Side-chain replacements in a minibinder for SIV integrase

The target was the integrase catalytic domain of the Gag-Pol polyprotein from simian immunodeficiency virus.

Target sequence: VNAELGTWQMDCTHLEGKIIIVAVHVASGFIEAEVIPQETGRQTALFLLKLASRWPITHLHTDNGANFTSQEVKMVAWWAGIEQTFGVPYNPQSQGVVEAMNHHLKTQIDRIREQANSIETIVLMAVHCMNFKRRGGIGDMTPAERLVNMI

Starting binder: GILEMFESLTDEDYDELDRNDEKLEKLFREVYPNATKKEEYQAGMEFAKTLFEKYQEGGIKGMLQGFQDFVDYLLEKKNQ

This is the structural model for those sequences.
Amino acid sequence: VNAELGTWQMDCTHLEGKIIIVAVHVASGFIEAEVIPQETGRQTALFLLKLASRWPITHLHTDNGANFTSQEVKMVAWWAGIEQTFGVPYNPQSQGVVEAMNHHLKTQIDRIREQANSIETIVLMAVHCMNFKRRGGIGDMTPAERLVNMI
Amino acid sequence: GILEMFESLTDEDYDELDRNDEKLEKLFREVYPNATKKEEYQAGMEFAKTLFEKYQEGGIKGMLQGFQDFVDYLLEKKNQ
Repeated sequence: VNAELGTWQMDCTHLEGKIIIVAVHVASGFIEAEVIPQETGRQTALFLLKLASRWPITHLHTDNGANFTSQEVKMVAWWAGIEQTFGVPYNPQSQGVVEAMNHHLKTQIDRIREQANSIETIVLMAVHCMNFKRRGGIGDMTPAERLVNMI
Repeated sequence: GILEMFESLTDEDYDELDRNDEKLEKLFREVYPNATKKEEYQAGMEFAKTLFEKYQEGGIKGMLQGFQDFVDYLLEKKNQ
């Protein structure tokens, strides 16, 4: 698998006093996201471990947050053969993808917010919509379709 | 393996590891103020490997000893 096929970006965002960790597969736009109880190295490392158990990942790009630079995350990265890179001001392609997805995720959450009481459930529903629902006309591929076609 | 490690540690163990990591990071920068971010990351990755190996040998106590060993190494370098 070339580096583009194994590259993911990850970030944390906040909504309703909750922390949402988000990962996007850069080449496809496929996302994983979940609510985590604390923005810690432990919670980030466990999320990365889940991601690595499901998808090909060889490169992880994040900001320089303490949770992403933690030894816990480095241990998972070492174990899984993942190379970390951290945001620099002039890498707009890699930094901008997950930030755009955070905005899109929040927009999807707003659209469906009343359909369940818990934010944890709404996040999962929004992720499903983003990965599997078509946004453009009939010919547009979903993120899930793009990911499956690459692997 | 690594999943067993993450499952075996308590919330307080994680807090202690985080505190040790912050202390070590600060000391590393003090001893090597001219290290690039890439060099610091590579040192952290080598240390991550060491920490996992220390866990396999002695659990959380082994990991904490690994932190202390690196602190001691850096303190010796600082005094040279």

All structures and binding changes described here were predicted by computer, not observed in an experiment.

Round 1. Y14E+M45F was predicted to bind far more weakly than the starting design, which remained the template, meaning the best design so far. Binder Y14 had rested against target R42 and E72, and binder M45 against target K74, A77 and W78. Glutamate may have repelled E72, or the rigid phenylalanine may have fitted poorly, but the variant could not be placed reliably.

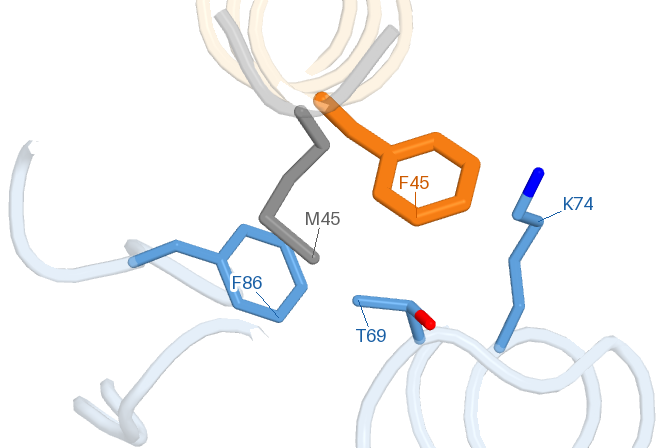
M45F near target T69, K74 and F86, with the old binder laid onto the new pose (old side chain gray, new one orange, target residues blue). These views use one predicted model apiece and draw its polar contacts as dashes; the text counts only contacts that most of the models share.

Round 2. L17F, in binder helix 2, was predicted to leave binding about the same and was not kept. Leucine had made no steady contact, whereas phenylalanine reached target Q71, E72 and M75. Binder I2, F6 and Y14 lost touch with target V76, L46 and E72 respectively, which may have cancelled the gain.

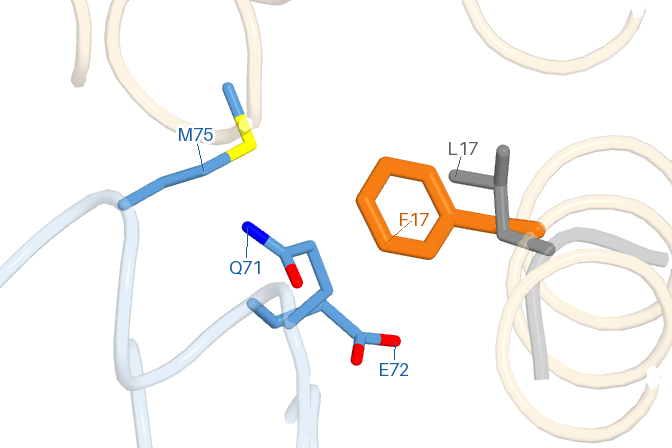
L17F with target Q71, E72 and M75.

Round 3. G44S, in binder helix 3, was predicted to diminish binding, so glycine stayed. Serine preserved the backbone hydrogen bond to target Q71 and added contact with target K74. Even a small side chain may have crowded this close approach between the chains.

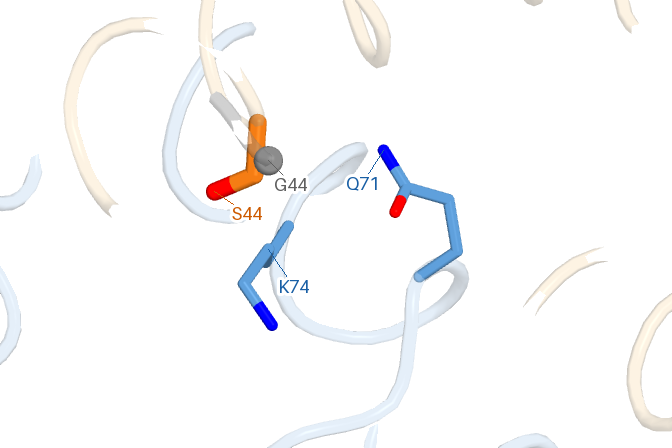
G44S beside target Q71 and K74.

Round 4. Y14F was predicted to bind more tightly and became the template. Both rings lay against target R42 and E72, so the contacts alone did not explain the gain. Removing the hydroxyl may have spared the cost of partly burying a polar group.

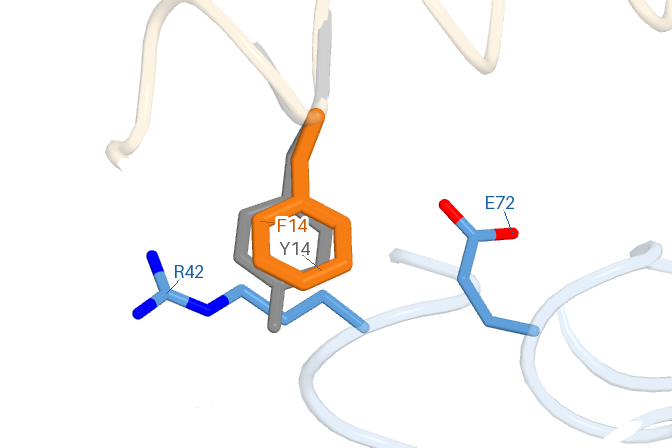
Y14F with target R42 and E72.

Round 5. Y41L+L51M was predicted to be very harmful and was dropped. Binder Y41 had touched target K74, Q84 and F86 and hydrogen-bonded to the Q84 backbone, while binder L51 had met target Q71. The variant had no dependable binding arrangement. Losing the tyrosine's ring and hydroxyl was a plausible cause, though neither replacement was tried alone.

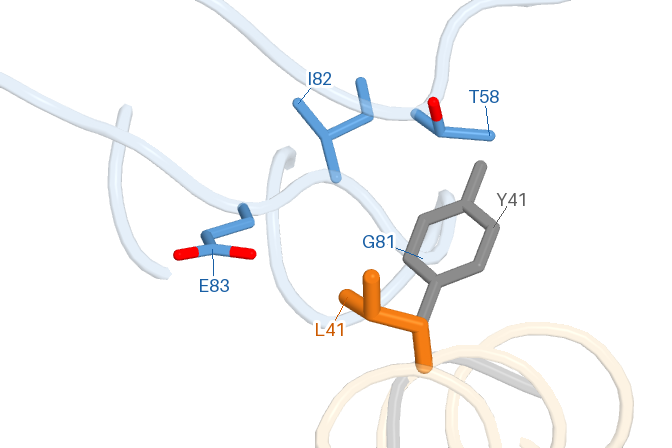
Y41L near target T58, G81, I82 and E83, with the old binder overlaid on the new pose.

Round 6. G44Y was predicted to bind more weakly, leaving the template unchanged. Like serine, tyrosine retained the backbone hydrogen bond to target Q71 and leaned on target K74. With both a small and a large side chain faring worse, the position seemed to suit glycine's compactness or backbone freedom.

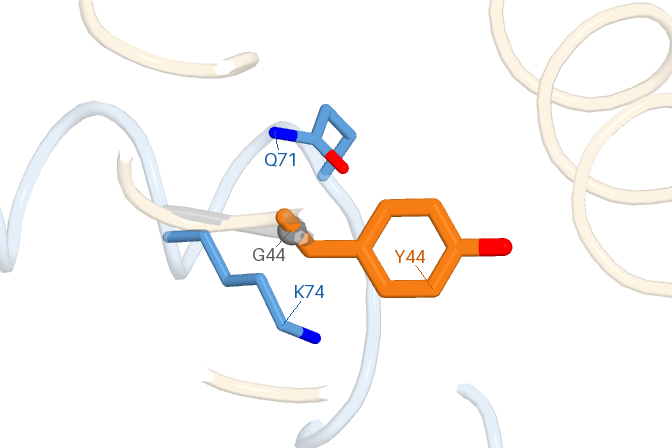
G44Y beside target Q71 and K74.

Round 7. D11Y+D21T was predicted to diminish binding sharply and was discarded. Binder D11 had formed a salt bridge with target R42, while binder D21 had only grazed target Q71. Neutral tyrosine could not supply that charge pairing, making D11Y the likelier culprit, but the paired change and an uncertain pose left this unproven.

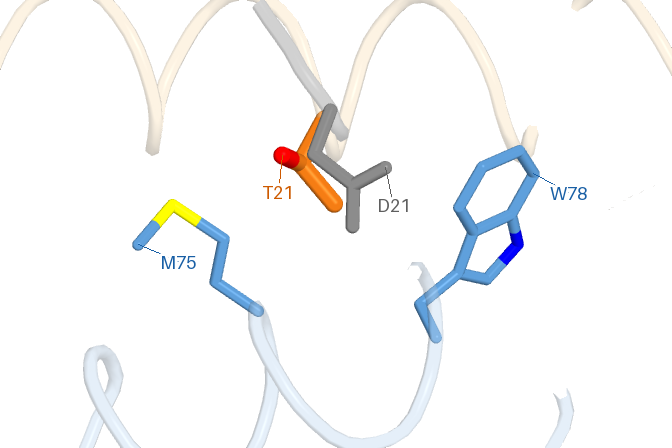
D21T near target M75 and W78, with the old binder superimposed on the new pose.

Round 8. K49M was predicted to bind much more weakly, so lysine stayed. Both side chains lay against target W78, but contacts shifted elsewhere. Binder D21 and A48 gained hydrogen bonds with target Q71, and D21 approached the like charge of target E72. Meanwhile, binder I2, L3 and F6 lost target V76, L49 and E72 respectively, suggesting that helix 1 sat less well.

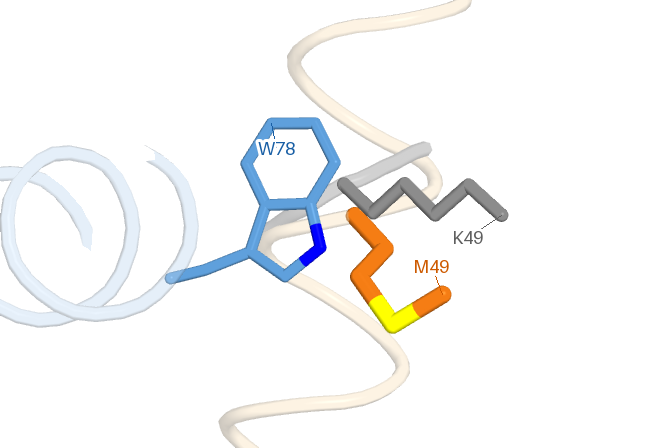
K49M against target W78.

Round 9. I2L was predicted to be harmless but no real help, and was not adopted. Leucine touched target M75, V76 and W79 just as isoleucine had, consistent with their similar size and greasiness. Binder L3 and M63 lost contact with target L49 and M75 respectively, at little apparent cost.

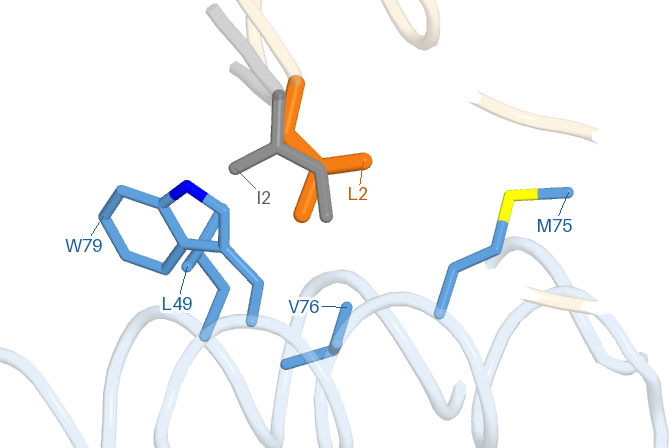
I2L with target L49, M75, V76 and W79.

Round 10. I2M+L24A was predicted to boost binding, and both replacements entered the template. Methionine kept isoleucine's contacts with target M75, V76 and W79 and extended to target L49 and W78. Its longer, flexible chain probably followed this hydrophobic surface better. Binder position 24 had no lasting contact before or after, though this round could not apportion credit.

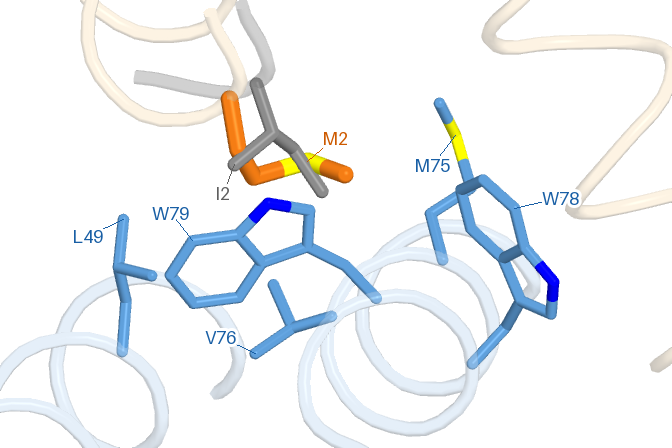
I2M among target L49, M75, V76, W78 and W79.

Round 11. F47L was predicted to make little difference to binding, and the template stood. Leucine settled against target Q71, which phenylalanine had only brushed, and binder D21 gained a hydrogen bond to that residue's backbone. Binder L51 and F52 lost contact with target M75, perhaps evening the trade.

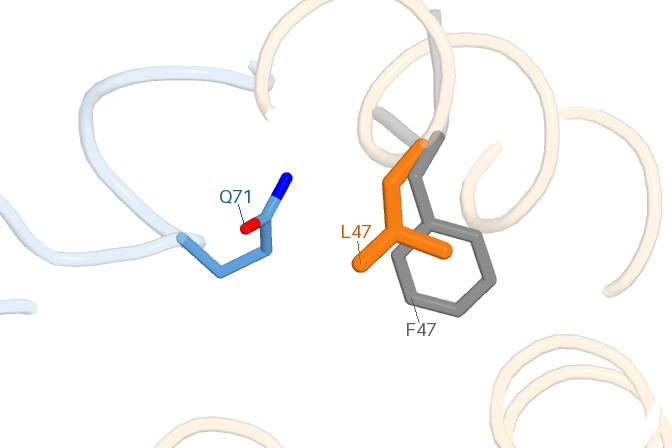
F47L beside target Q71.

Round 12. D21Y+F47Y was predicted to bind slightly more weakly and was set aside. Binder D21 had touched target Q71; tyrosine there also reached target S70 and hydrogen-bonded to target K74 and the T69 backbone. Binder position 47 still only skimmed Q71. Losses along helix 3 may have outweighed the additions: binder G44 gave up its hydrogen bond to Q71, and binder M45 its contact with target A77.

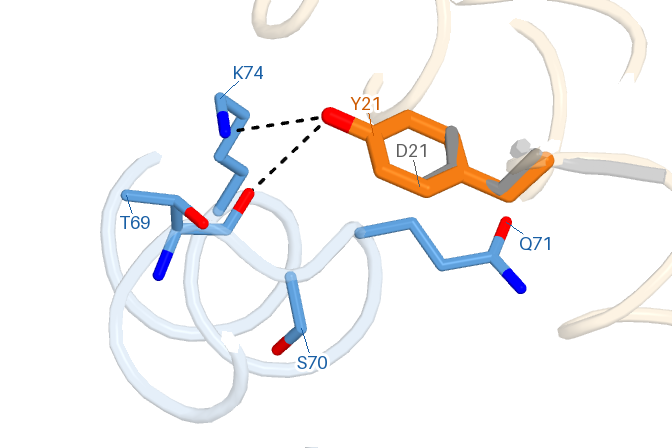
D21Y with target T69, S70, Q71 and K74.

Round 13. M2A+A48F was predicted to be severely harmful and went no further. No trustworthy pose emerged. Alanine presumably could not cover the hydrophobic patch under binder M2, while phenylalanine may have been too bulky where binder A48 had nestled against target K74 and M75. Either could have been responsible.

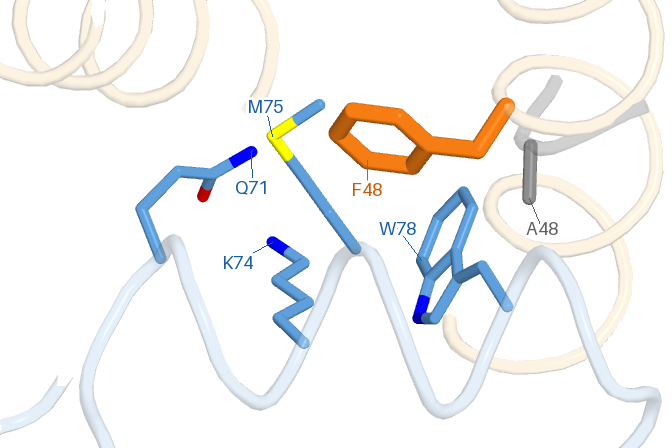
A48F near target Q71, K74, M75 and W78, with the old binder laid over the new pose.

Round 14. A24E+R29K was predicted to diminish binding and was not retained. Neither binder position contacted the target steadily, before or after, so the effect was probably indirect. Binder F6 lost target R42 and E72, and binder D21 lost target Q71, although binder Y41 gained a hydrogen bond to target Q84.

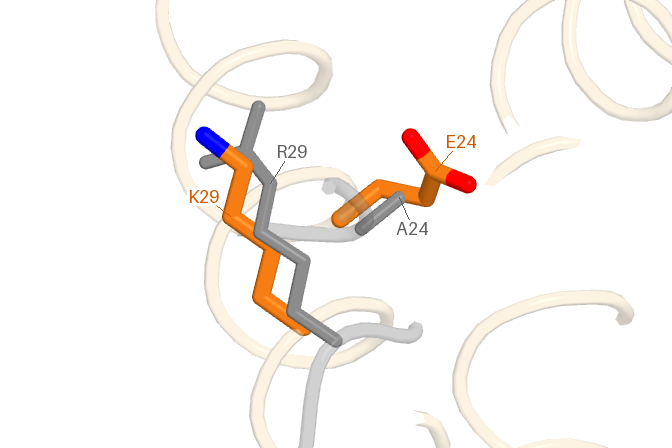
A24E+R29K on the binder, with no target residue near enough to draw.

Round 15. M2L+D18N was predicted to bind far more weakly and was rejected. Leucine held on to target M75, V76 and W79 but missed target L49 and W78. Asparagine removed a negative charge near target E72, seemingly a benefit, yet binder G44 also lost its hydrogen bond to target Q71. Each replacement's share of the decline remained unclear.

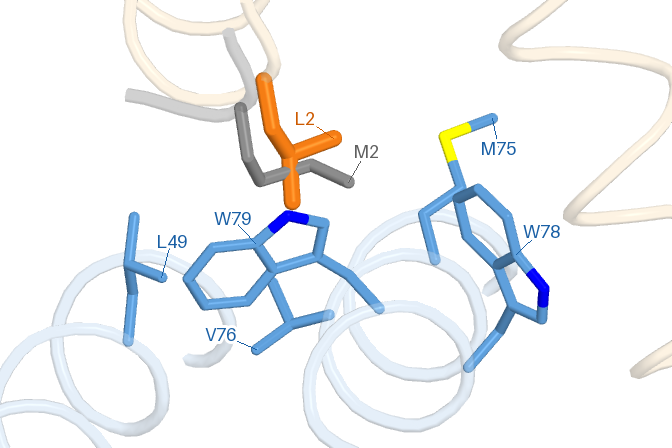
M2L with target L49, M75, V76, W78 and W79.

Round 16. M2I was predicted to be harmful, so methionine stayed. Isoleucine gave up target L49 and W78, and binder L51 and F52 slipped off target M75. Because binder A24 was still present, this reversal isolated position 2 and supported a real contribution from methionine in round 10, probably through its reach.

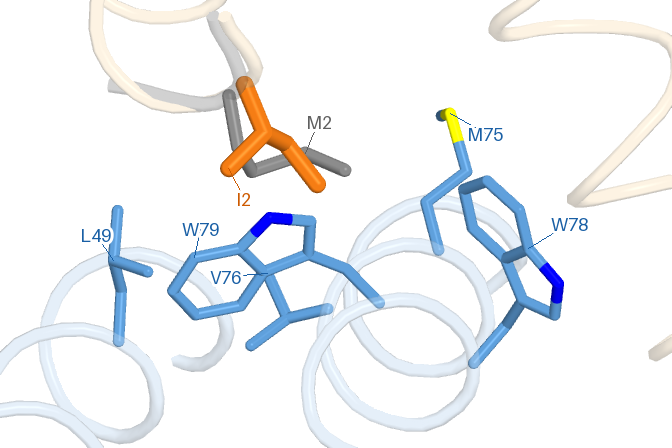
M2I with target L49, M75, V76, W78 and W79.

Round 17. L17F+F47L was predicted to bind more tightly, and the pair joined the template. Unlike the earlier leucine, binder F17 engaged target Q71, E72 and M75, while binder L47 firmed up a faint contact with Q71. Binder D21 bonded to the Q71 backbone and binder A48 reached target W78, though binder M2, F6 and F14 shed some contact. Each replacement had been neutral alone, albeit L17F on an earlier template. Moving a ring from one helix to the other may have let them fit together around Q71.

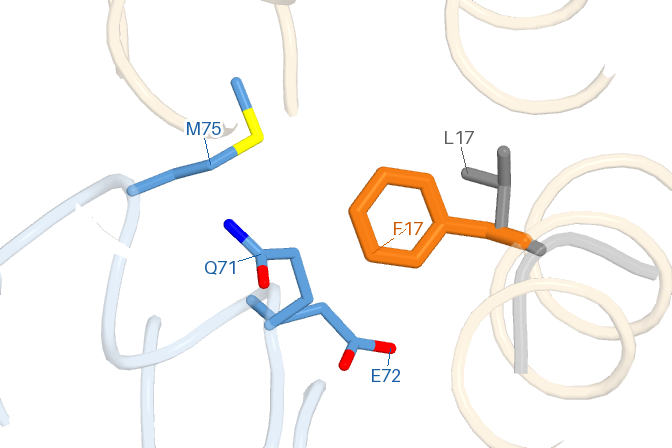
L17F against target Q71, E72 and M75.

Round 18. M45E+F67E was predicted to diminish binding greatly and was not kept. Binder M45 had lain against target K74, A77 and W78, but glutamate scarcely reached W78. Binder position 67 lost target Q71 as well. Charged groups probably substituted poorly for these nonpolar surfaces, even with the positive K74 nearby.

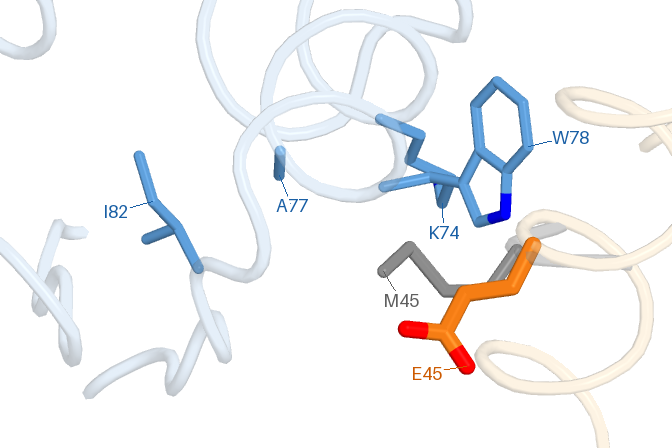
M45E with target K74, A77, W78 and I82.

The best design came from round 17, carried I2M+Y14F+L17F+L24A+F47L, and was predicted to bind far more tightly than the start, with a confidently modelled interface.

Final binder: GMLEMFESLTDEDFDEFDRNDEKAEKLFREVYPNATKKEEYQAGMELAKTLFEKYQEGGIKGMLQGFQDFVDYLLEKKNQ

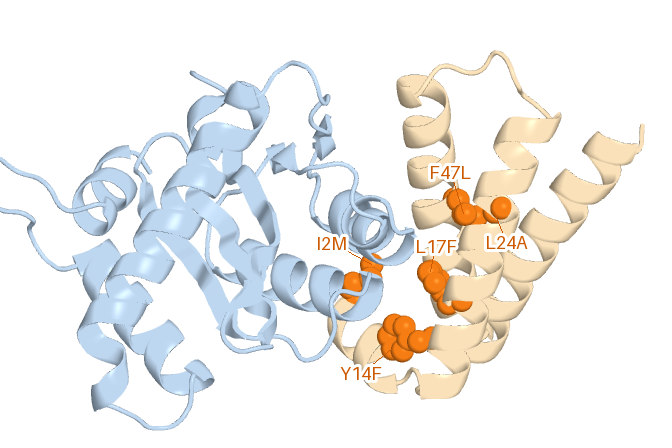
The final complex, with the target pale blue, the binder pale orange and side chains that differ from the start as orange spheres.

Overall, the predictions favored nonpolar cover for the target's helical face around L49, M75, W78 and W79. Methionine served best among the residues tried at binder position 2, with binder M5, F6, L51, F52 and M63 covering the same face. Phenylalanine was preferred to tyrosine at binder position 14, beside target R42, and binder F17 and L47 were favored together around target Q71.

The predictions also favored keeping binder G44 close to target Q71 and binder K49 against target W78. On less direct evidence from paired replacements, they supported the binder's acidic D11 for the salt bridge, aromatic Y41 for the target's strand residues Q84 and F86, small A48, and hydrophobic M45 and F67. They argued against adding bulk at binder position 44 or 48, shortening position 2, or placing glutamate at 14, 45 or 67. Extra contacts alone did not ensure tighter predicted binding, particularly when others were lost in exchange.